# Fitting a minibinder to a mycobacterial DNA repair protein

The binder covers a surface with two parts: an acidic stretch of helix and loop, and a C-terminal tail bearing proline, leucine and phenylalanine side chains. The target is methylated-DNA--protein-cysteine methyltransferase from Mycolicibacterium paratuberculosis, and the binder is an 89-residue helical protein. All structures and outcomes here are model predictions, so experiments might show something different.

Target sequence: MIEYRTVDSPIGLLTLAGRDPVLTNLRMVDQTYEPSRTGWTENPRAFAGAVEQLGAYFAGELTEFDIELDLRGSEFQRRVWRALQTIPYGETRSYGEIAEQIGAPGAARAVGLANGHNPIAIVVPCHRVIGASGKLTGYGGGLDRKQTLLALERRHSPASLTLFD

Starting binder: MEMTPIEGELYYAALLVKQAIRNYERAARRGASERRLRRAARAVIRAYRRFDREYEEALAEGAPISPKLREAFEKQLREARELIRELEQ

Folding the sequences together gives this model.
Amino acid sequence: MIEYRTVDSPIGLLTLAGRDPVLTNLRMVDQTYEPSRTGWTENPRAFAGAVEQLGAYFAGELTEFDIELDLRGSEFQRRVWRALQTIPYGETRSYGEIAEQIGAPGAARAVGLANGHNPIAIVVPCHRVIGASGKLTGYGGGLDRKQTLLALERRHSPASLTLFD
Amino acid sequence: MEMTPIEGELYYAALLVKQAIRNYERAARRGASERRLRRAARAVIRAYRRFDREYEEALAEGAPISPKLREAFEKQLREARELIRELEQ
């Protein structure tokens, strides 16, 4: 049985779904590729650990999530999503770089499509993938949200610090 | 400042320690829950242990580390050790 809950965030309402404590979905309002929610049962107490971590993330206090995930998709999609998880907080990669990392050079468009189908936003950091020129070229939750997430991470990245202060 | 590859790796590891400490201190100042504070404290300990190990290994192998960086690394280790000692009380 899939349980879900909603939580407020600086980028709007988020919906978490899965089999507590394992997430299968984290979605933003009006995100593309909306799944069927048939059979989902609301439980406002579910996913307490994930909710606590999301709070810390948006406060700039957390750079790595420790949440159990069940990523359901095609083999190619899962390879892309696992590669996204290797992008450090505050860094970005191009679609082509991800394609090379997963052994599919030249597949940048297919990577972009798989990136857009990411079922667990933020925790699987699809927002950290950008165009080769450095331009933000798409995001299932909208470019404003992508910009917000990237700015938050840059502000709190270790690269923004120095040992010589 | 130009760094050798090993100096750059150690510098980044030390920055992760500094970041973890800042995250803990920020959470504490904001009155974060005990659960959040424990998570932040564990992050400090993990970052410290990784950096301390890597730094000791580099020194044991004779890696050339500038005196300025060595001083900064050792200061960062001392700050982390002091915080960890306080957390264990």
């Amino acid at each position: 049985m899939i349980e879900y809950r909603t939580v407020d965030s600086p980028i709007g309402l988020l919906t978490l779904a899965g089999r507590d404590p394992v997430l299968t979905n984290l979605r933003m309002v009006d995100q593309t590729y909306e799944p069927s929610r048939t059979g989902w049962t609301e439980n406002p107490r579910a996913f307490a650990g994930a909710v606590e971590q999301l709070g810390a993330y948006f406060a700039g206090e957390l750079t790595e999530f420790d949440i159990e995930l069940d990523l359901r998709g095609s083999e190619f999609q899962r390879r892309v999503w696992r590669a996204l998880q290797t992008i450090p907080y505050g860094e970005t990669r191009s679609y082509g770089e991800i394609a090379e990392q997963i052994g599919a050079p030249g597949a940048a468009r297919a990577v972009g499509l798989a990136n857009g189908h990411n079922p667990i936003a933020i925790v699987v950091p699809c927002h950290r993938v950008i165009g080769a020129s450095g331009k933000l070229t798409g995001y299932g939750g909208g470019l404003d949200r992508k910009q917000t997430l990237l700015a938050l991470e840059r502000r709190h990245s270790p690269a923004s610090l120095t040992l010589f202060d | 400042m130009e760094m050798t590859p090993i100096e750059g790796e150690l510098y980044y590891a030390a920055l992760l320690v500094k970041q973890a400490i800042r995250n803990y201190e920020r959470a504490a100042r904001r009155g974060a829950s005990e659960r959040r504070l424990r998570r932040a404290a564990r992050a400090v300990i993990r970052a410290y242990r990784r950096f301390d190990r890597e730094y000791e290994e580099a020194l044991a192998e004779g890696a050339p580390i500038s005196p300025k960086l060595r001083e900064a690394f050792e200061k960062q280790l001392r700050e982390a050790r002091e915080l960890i000692r306080e957390l264990e009380q």

Each candidate is made from the running best and compared with it. Changes are always to the binder.

## The ends of helices 1 and 2, and the helix 1 face

Problem 1. If R36L is made in helix 2, is binding predicted to suffer?

Solution. No, it is predicted to improve, and R36L is carried forward. Arginine rests against the target's E52, while leucine also reaches Q53 and A56, so a compact nonpolar side chain may fit this helix surface better. Other contacts shift too: the binder's S33 gains a hydrogen bond to target E52, and its R39 loses a salt bridge there.

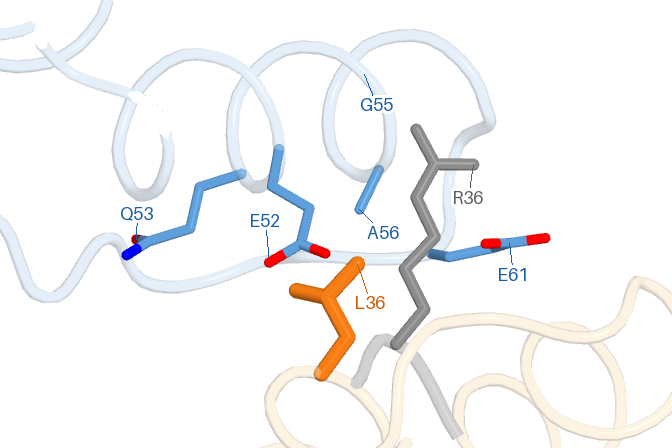
R36L, with the old side chain gray, the new one orange, and target residues including E52, Q53 and A56 blue. Throughout, dashed lines are the polar contacts of just the one model drawn; some don't hold up in repeat predictions, and the text doesn't count them.

Problem 2. Judge Q19F in helix 1: does predicted binding drop?

Solution. Yes, it drops, and Q19 stays. Glutamine hydrogen-bonds to the backbone of the target's H156 and touches P158. With phenylalanine the binder docks differently, placing the ring against target I11, G12, D144 and R145. The original site may not suit a bulky ring that cannot make that bond.

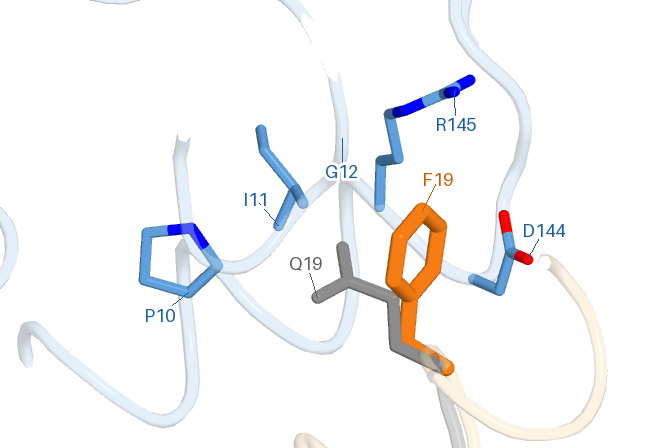
Q19F near target I11, G12, D144 and R145, with the old binder overlaid.

Problem 3. Is R30N, late in helix 1, predicted to strengthen or weaken binding?

Solution. It is predicted to weaken it greatly, so R30 stays. Arginine lies along the target's E61 and forms a salt bridge with it. The shorter, neutral asparagine offers only a hydrogen bond, which suggests that charge and reach matter here.

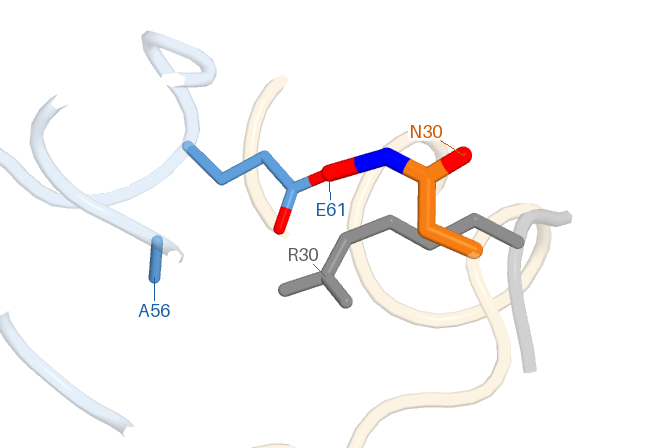
R30N beside target A56 and E61.

## Across the tail and the acidic loop

Problem 4. Do L15F, R26F and A27T in helix 1, with L36N in helix 2, reduce the binder's predicted hold?

Solution. Yes, sharply, and none is kept. The candidate has no reliable placement on the target. In the running best, L15 nestles among target P158, L161, T162 and L163, R26 and A27 meet target E61, and L36 covers the target helix. Crowding or lost charge could be responsible, but no single change can be blamed.

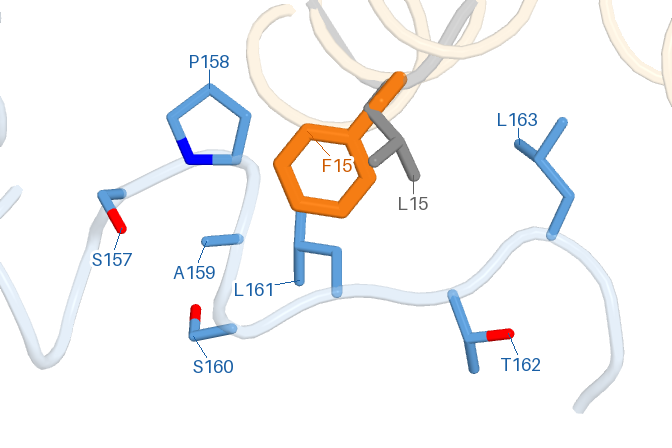
L15F overlaid on the running best, near target P158, L161, T162 and L163.

Problem 5. Should we expect Y11Q, K18Y, N23F and R30I, all in helix 1, to leave binding intact or alter it?

Solution. Expect it to be much worse, so all are discarded. No dependable complex emerges. The set removes Y11's hydrogen-bonding ring from the target's tail and the salt bridges from K18 to target D165 and R30 to target E61. It also puts a ring where N23 meets that glutamate. These effects cannot be separated.

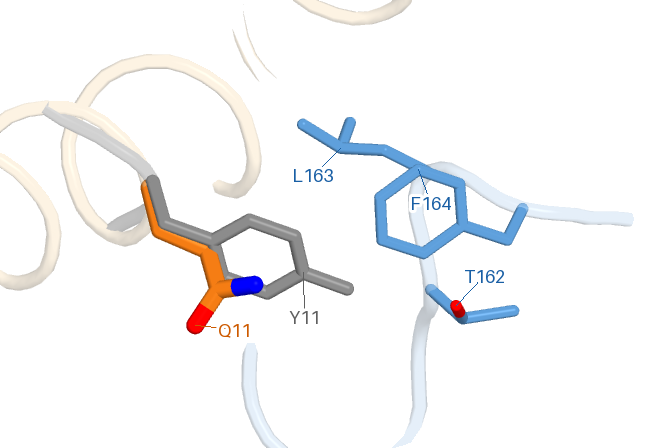
Y11Q overlaid on the running best, near target T162, L163 and F164.

Problem 6. With A14G and N23L in helix 1, A47E in helix 2 and K68E in helix 3, is the binder predicted to become less sticky?

Solution. Yes, far less, and the set is dropped. Its position on the target is uncertain. Beforehand, A14, N23 and K68 touch the target's L163, E61 and F164 respectively, while A47 has no steady partner. Added negative charge may suit this acidic surface poorly, but the cause is unresolved.

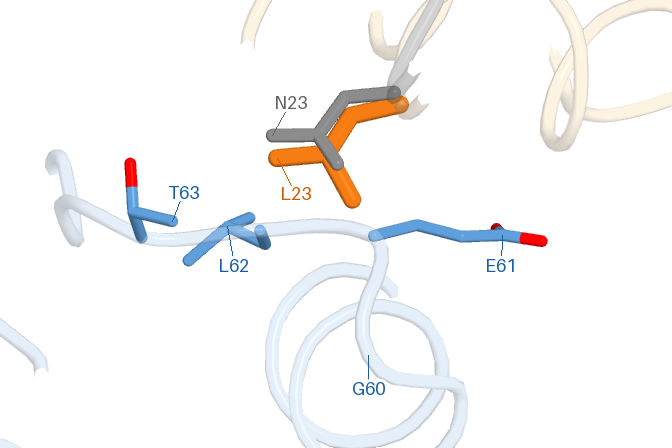
N23L overlaid on the running best, near target G60, E61 and T63.

## Helix 2 against the target helix

Problem 7. If L36A is made, is binding predicted to suffer?

Solution. No, it is predicted to hold about steady, and L36 stays. Alanine only grazes the target's E52 and gives up Q53 and A56. Leucine's broader contact therefore seems dispensable, although a new hydrogen bond from the binder's R26 to the target's G60 backbone may compensate.

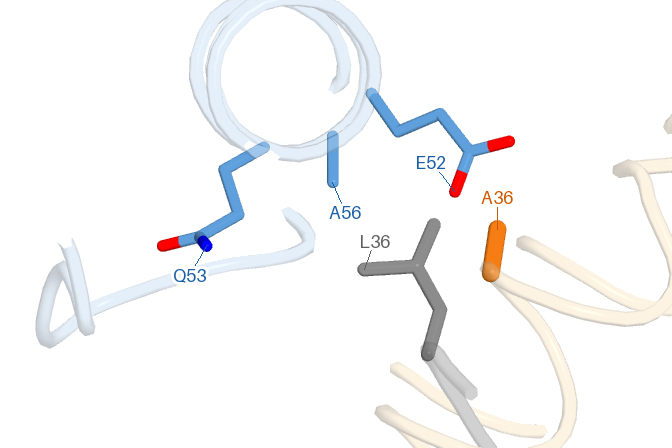
L36A beside target E52, Q53 and A56.

Problem 8. Judge L36I: does predicted binding drop?

Solution. Yes, it drops, and leucine remains. Isoleucine touches the same target residues, E52, Q53 and A56, so contacts do not explain the result. It branches close to the backbone, which may suit this helix less well than either leucine or alanine.

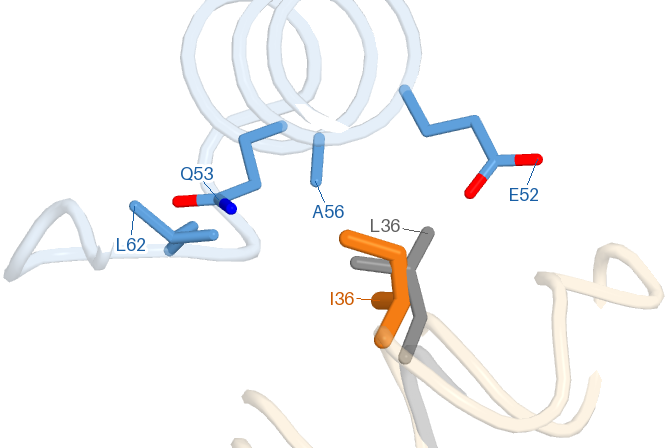
L36I beside target E52, Q53, A56 and L62.

## The middle of helix 1

Problem 9. Is R26Y predicted to strengthen or weaken binding?

Solution. It is predicted to weaken it greatly, and R26 stays. Arginine lies against the target's E61 and hydrogen-bonds to H156, whereas the tyrosine candidate cannot be placed with confidence. A stiff, neutral ring probably substitutes poorly for a flexible positive chain beside this acidic loop.

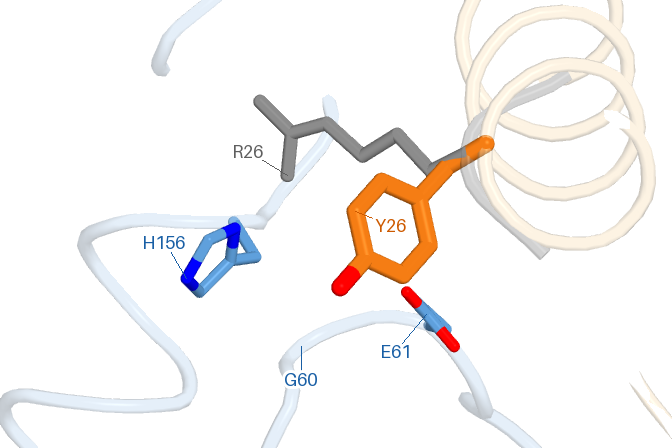
R26Y overlaid on the running best, near target G60, E61 and H156.

Problem 10. Does Q19E reduce the predicted hold on the target?

Solution. Yes, by a large margin, so it is dropped. Glutamate still touches the target's P158 but loses the hydrogen bond to the H156 backbone, which the binder's R22 now makes. Unlike glutamine, charged glutamate cannot donate a hydrogen bond, and its charge may be costly in this spot.

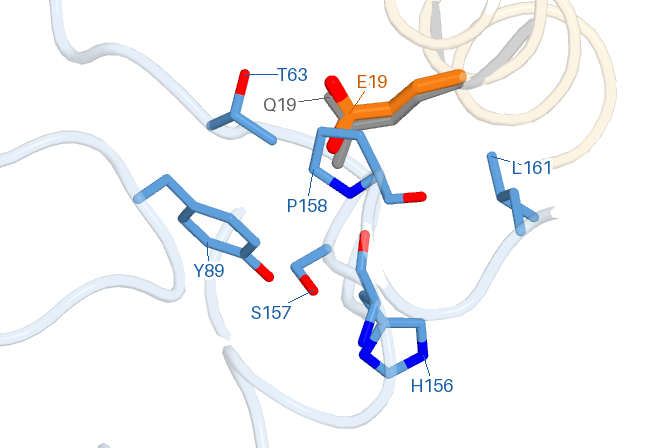
Q19E near target T63, H156 and P158.

Problem 11. Should we expect N23A to leave binding intact or alter it?

Solution. Expect an improvement, and N23A joins the running best. Both side chains touch the target's E61, but alanine is smaller and favors helices, perhaps letting its neighbors settle closer. The binder's R22 gains a salt bridge to target D165, and its R26 gains a hydrogen bond to the target's G60 backbone.

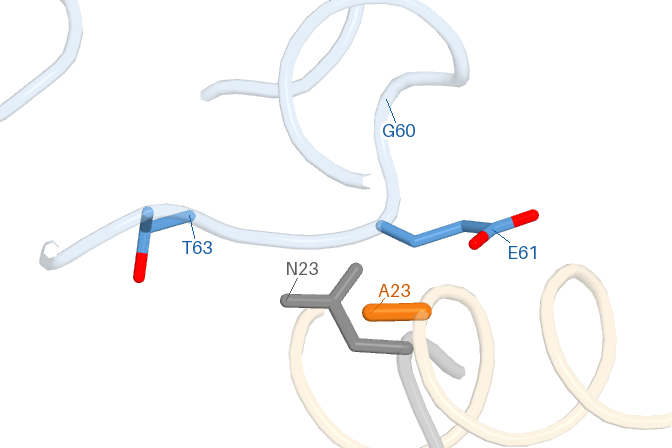
N23A beside target G60, E61 and T63.

Problem 12. With A23H, is the binder predicted to become less sticky?

Solution. Yes, much less, and A23 stays. Alanine sits against the target's E61, while histidine leaves no trustworthy docking. Space seems tight here, consistent with alanine beating asparagine and with the poor showing of the sets containing phenylalanine or leucine at this position.

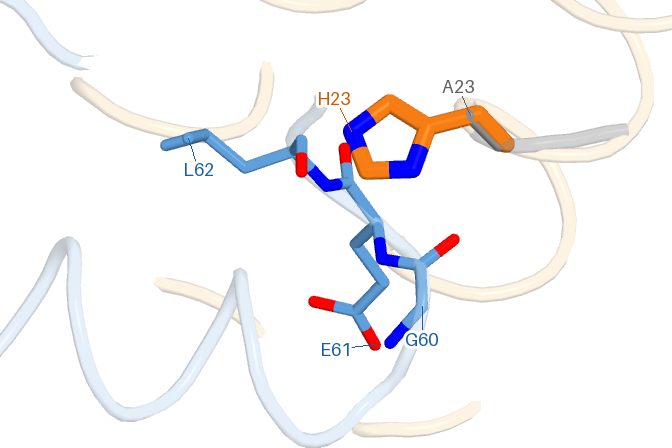
A23H overlaid on the running best, near target G60, E61 and L62.

Problem 13. If L16E is made, is binding predicted to suffer?

Solution. No, it is predicted to improve, and L16E is kept. Glutamate touches the target's P158 just as leucine does, and the binder's R22 loses its salt bridge to target D165, so contacts do not account for the gain. The position may be exposed enough to prefer a polar side chain.

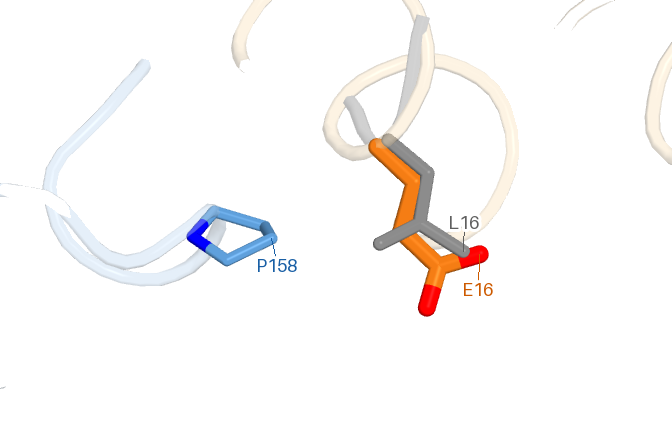
L16E beside target P158.

## The tail and the flanking helices

Problem 14. Judge L15Y in helix 1, R39G in helix 2, and K68V and A72D in helix 3: does predicted binding drop?

Solution. Yes, steeply, and none is kept. No reliable arrangement is found. The set enlarges L15 against the target's tail, removes R39's salt bridge to target D66, shortens K68 beside target F164, and puts a charge where A72 meets target L163 and F164. Any of these could contribute.

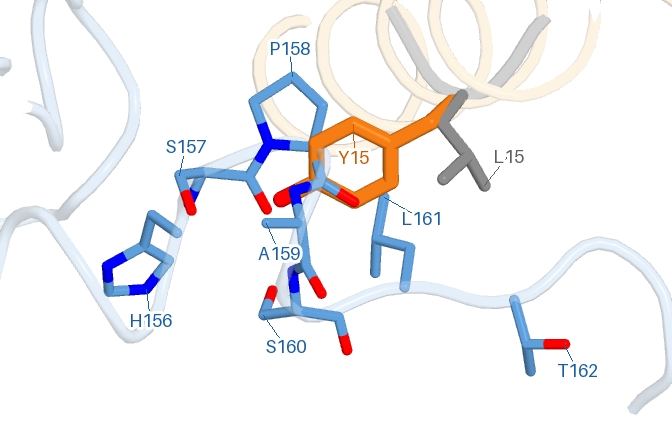
L15Y overlaid on the running best, near target P158, L161 and T162.

Problem 15. Now that the binder carries A23 and E16, is Q19E predicted to strengthen or weaken binding?

Solution. It is again predicted to weaken it greatly, and Q19 stays. Here glutamine's only steady contact is the target's P158, and glutamate touches both P158 and H156. A lost hydrogen bond cannot explain this case, making the negative charge the likelier common cause.

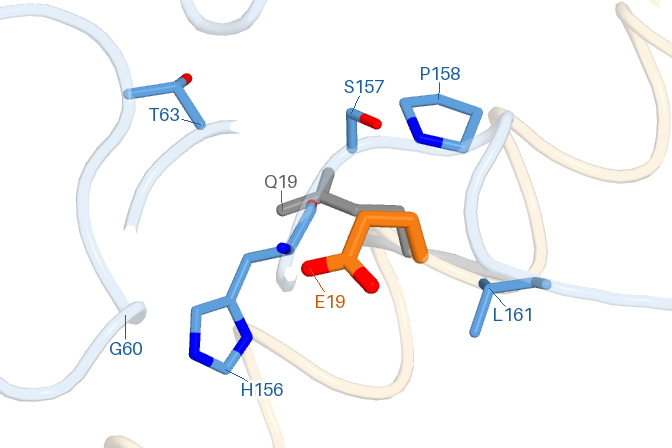
Q19E near target H156, S157 and P158.

Problem 16. Do L15A and A27L in helix 1, R39S in helix 2 and K68Q in helix 3 reduce the predicted hold?

Solution. Yes, severely, and the set is discarded. A15 retains the target's P158 but loses L161, T162 and L163. S39 keeps a hydrogen bond to the target's E64 backbone but loses the salt bridge to D66. L27 and Q68 keep their predecessors' partners, while the binder's E16 comes near the like-charged target E91. Lost packing and charge pairing are plausible causes, though neither is isolated.

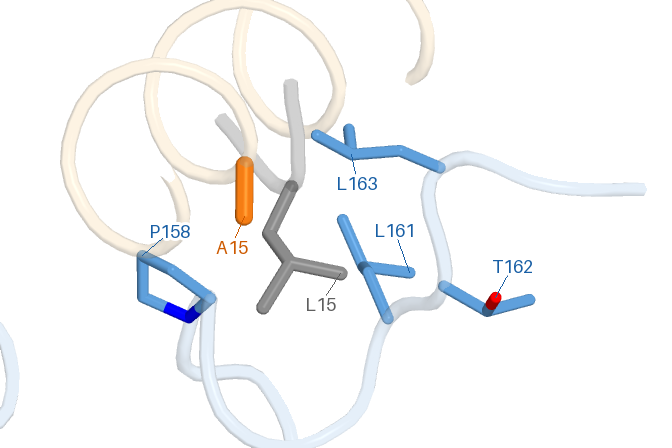
L15A beside target P158, L161, T162 and L163.

Problem 17. Should we expect A14G in helix 1, with A43K, E56R and E57R in helix 2, to leave binding intact or alter it?

Solution. Expect better binding, and all are carried forward. Lysine reaches the target's T63 with a hydrogen bond that alanine cannot make. G14 only brushes target L163, which gains the binder's Q76 as a partner and loses its A72. Positions 56 and 57 have no steady contact before or after, but the added positive charge may complement the acidic target. No change earns the credit alone.

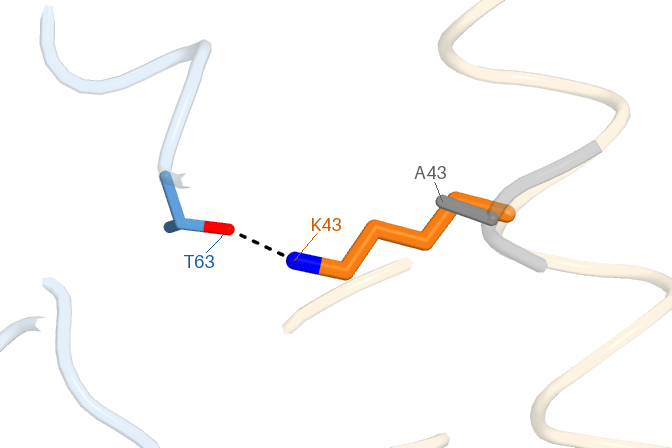
A43K beside target T63.

Problem 18. With Y11I in helix 1, is the binder predicted to become less sticky?

Solution. Yes, far less, and Y11 stays. Tyrosine hydrogen-bonds to the target's T162 and the L163 backbone while lying against L163 and F164. Isoleucine merely skims L163, so a nonpolar side chain alone seems unable to replace the ring's reach and polar tip.

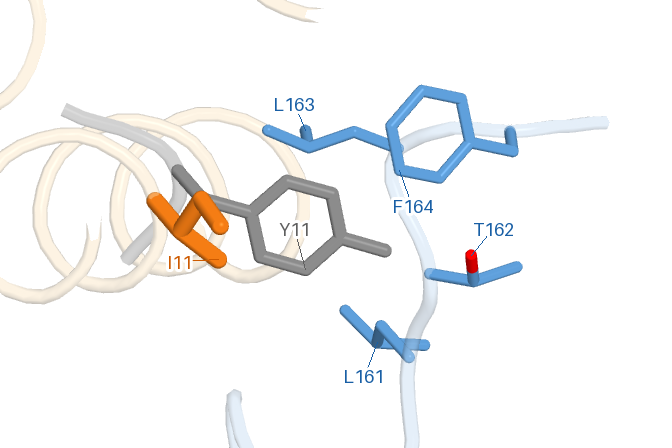
Y11I beside target T162, L163 and F164.

## What this target wants from a binder

The best design overall is candidate 17, which carries A14G, L16E, N23A, R36L, A43K, E56R and E57R. It is predicted to bind far better than the start, with a confidently modelled interface.

Final binder: MEMTPIEGELYYAGLEVKQAIRAYERAARRGASERLLRRAARKVIRAYRRFDREYRRALAEGAPISPKLREAFEKQLREARELIRELEQ

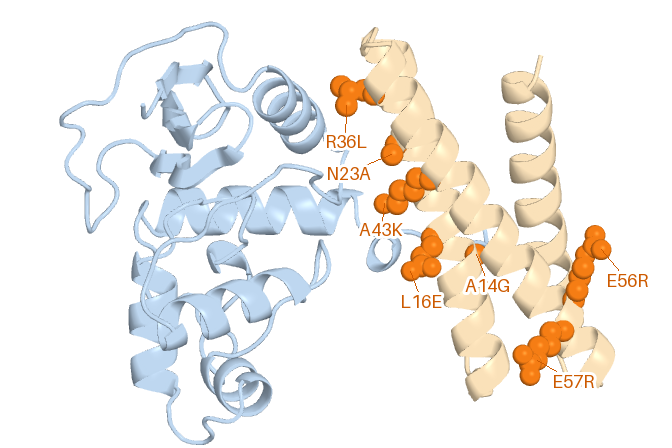
The whole final complex, with the target pale blue, the binder pale orange, and side chains that differ from the start as orange spheres.

At the target's tail, the predictions favor tyrosine at binder position 11 and neutral glutamine at 19, with glutamate welcome at 16. L15 packs along the tail, K18 pairs with target D165, and helix 3 covers target L163 and F164, though none of these is tested alone.

At the acidic stretch, the predictions favor arginine at binder positions 26 and 30, a small alanine at 23, and leucine or alanine at 36. R39, K43 and extra positive charge on helix 2 appear compatible, but are tested only in groups.

In the binder, they disfavor isoleucine at 11 or 36, glutamate or phenylalanine at 19, bulk at 23, and neutral replacements for the arginines facing the target's E61.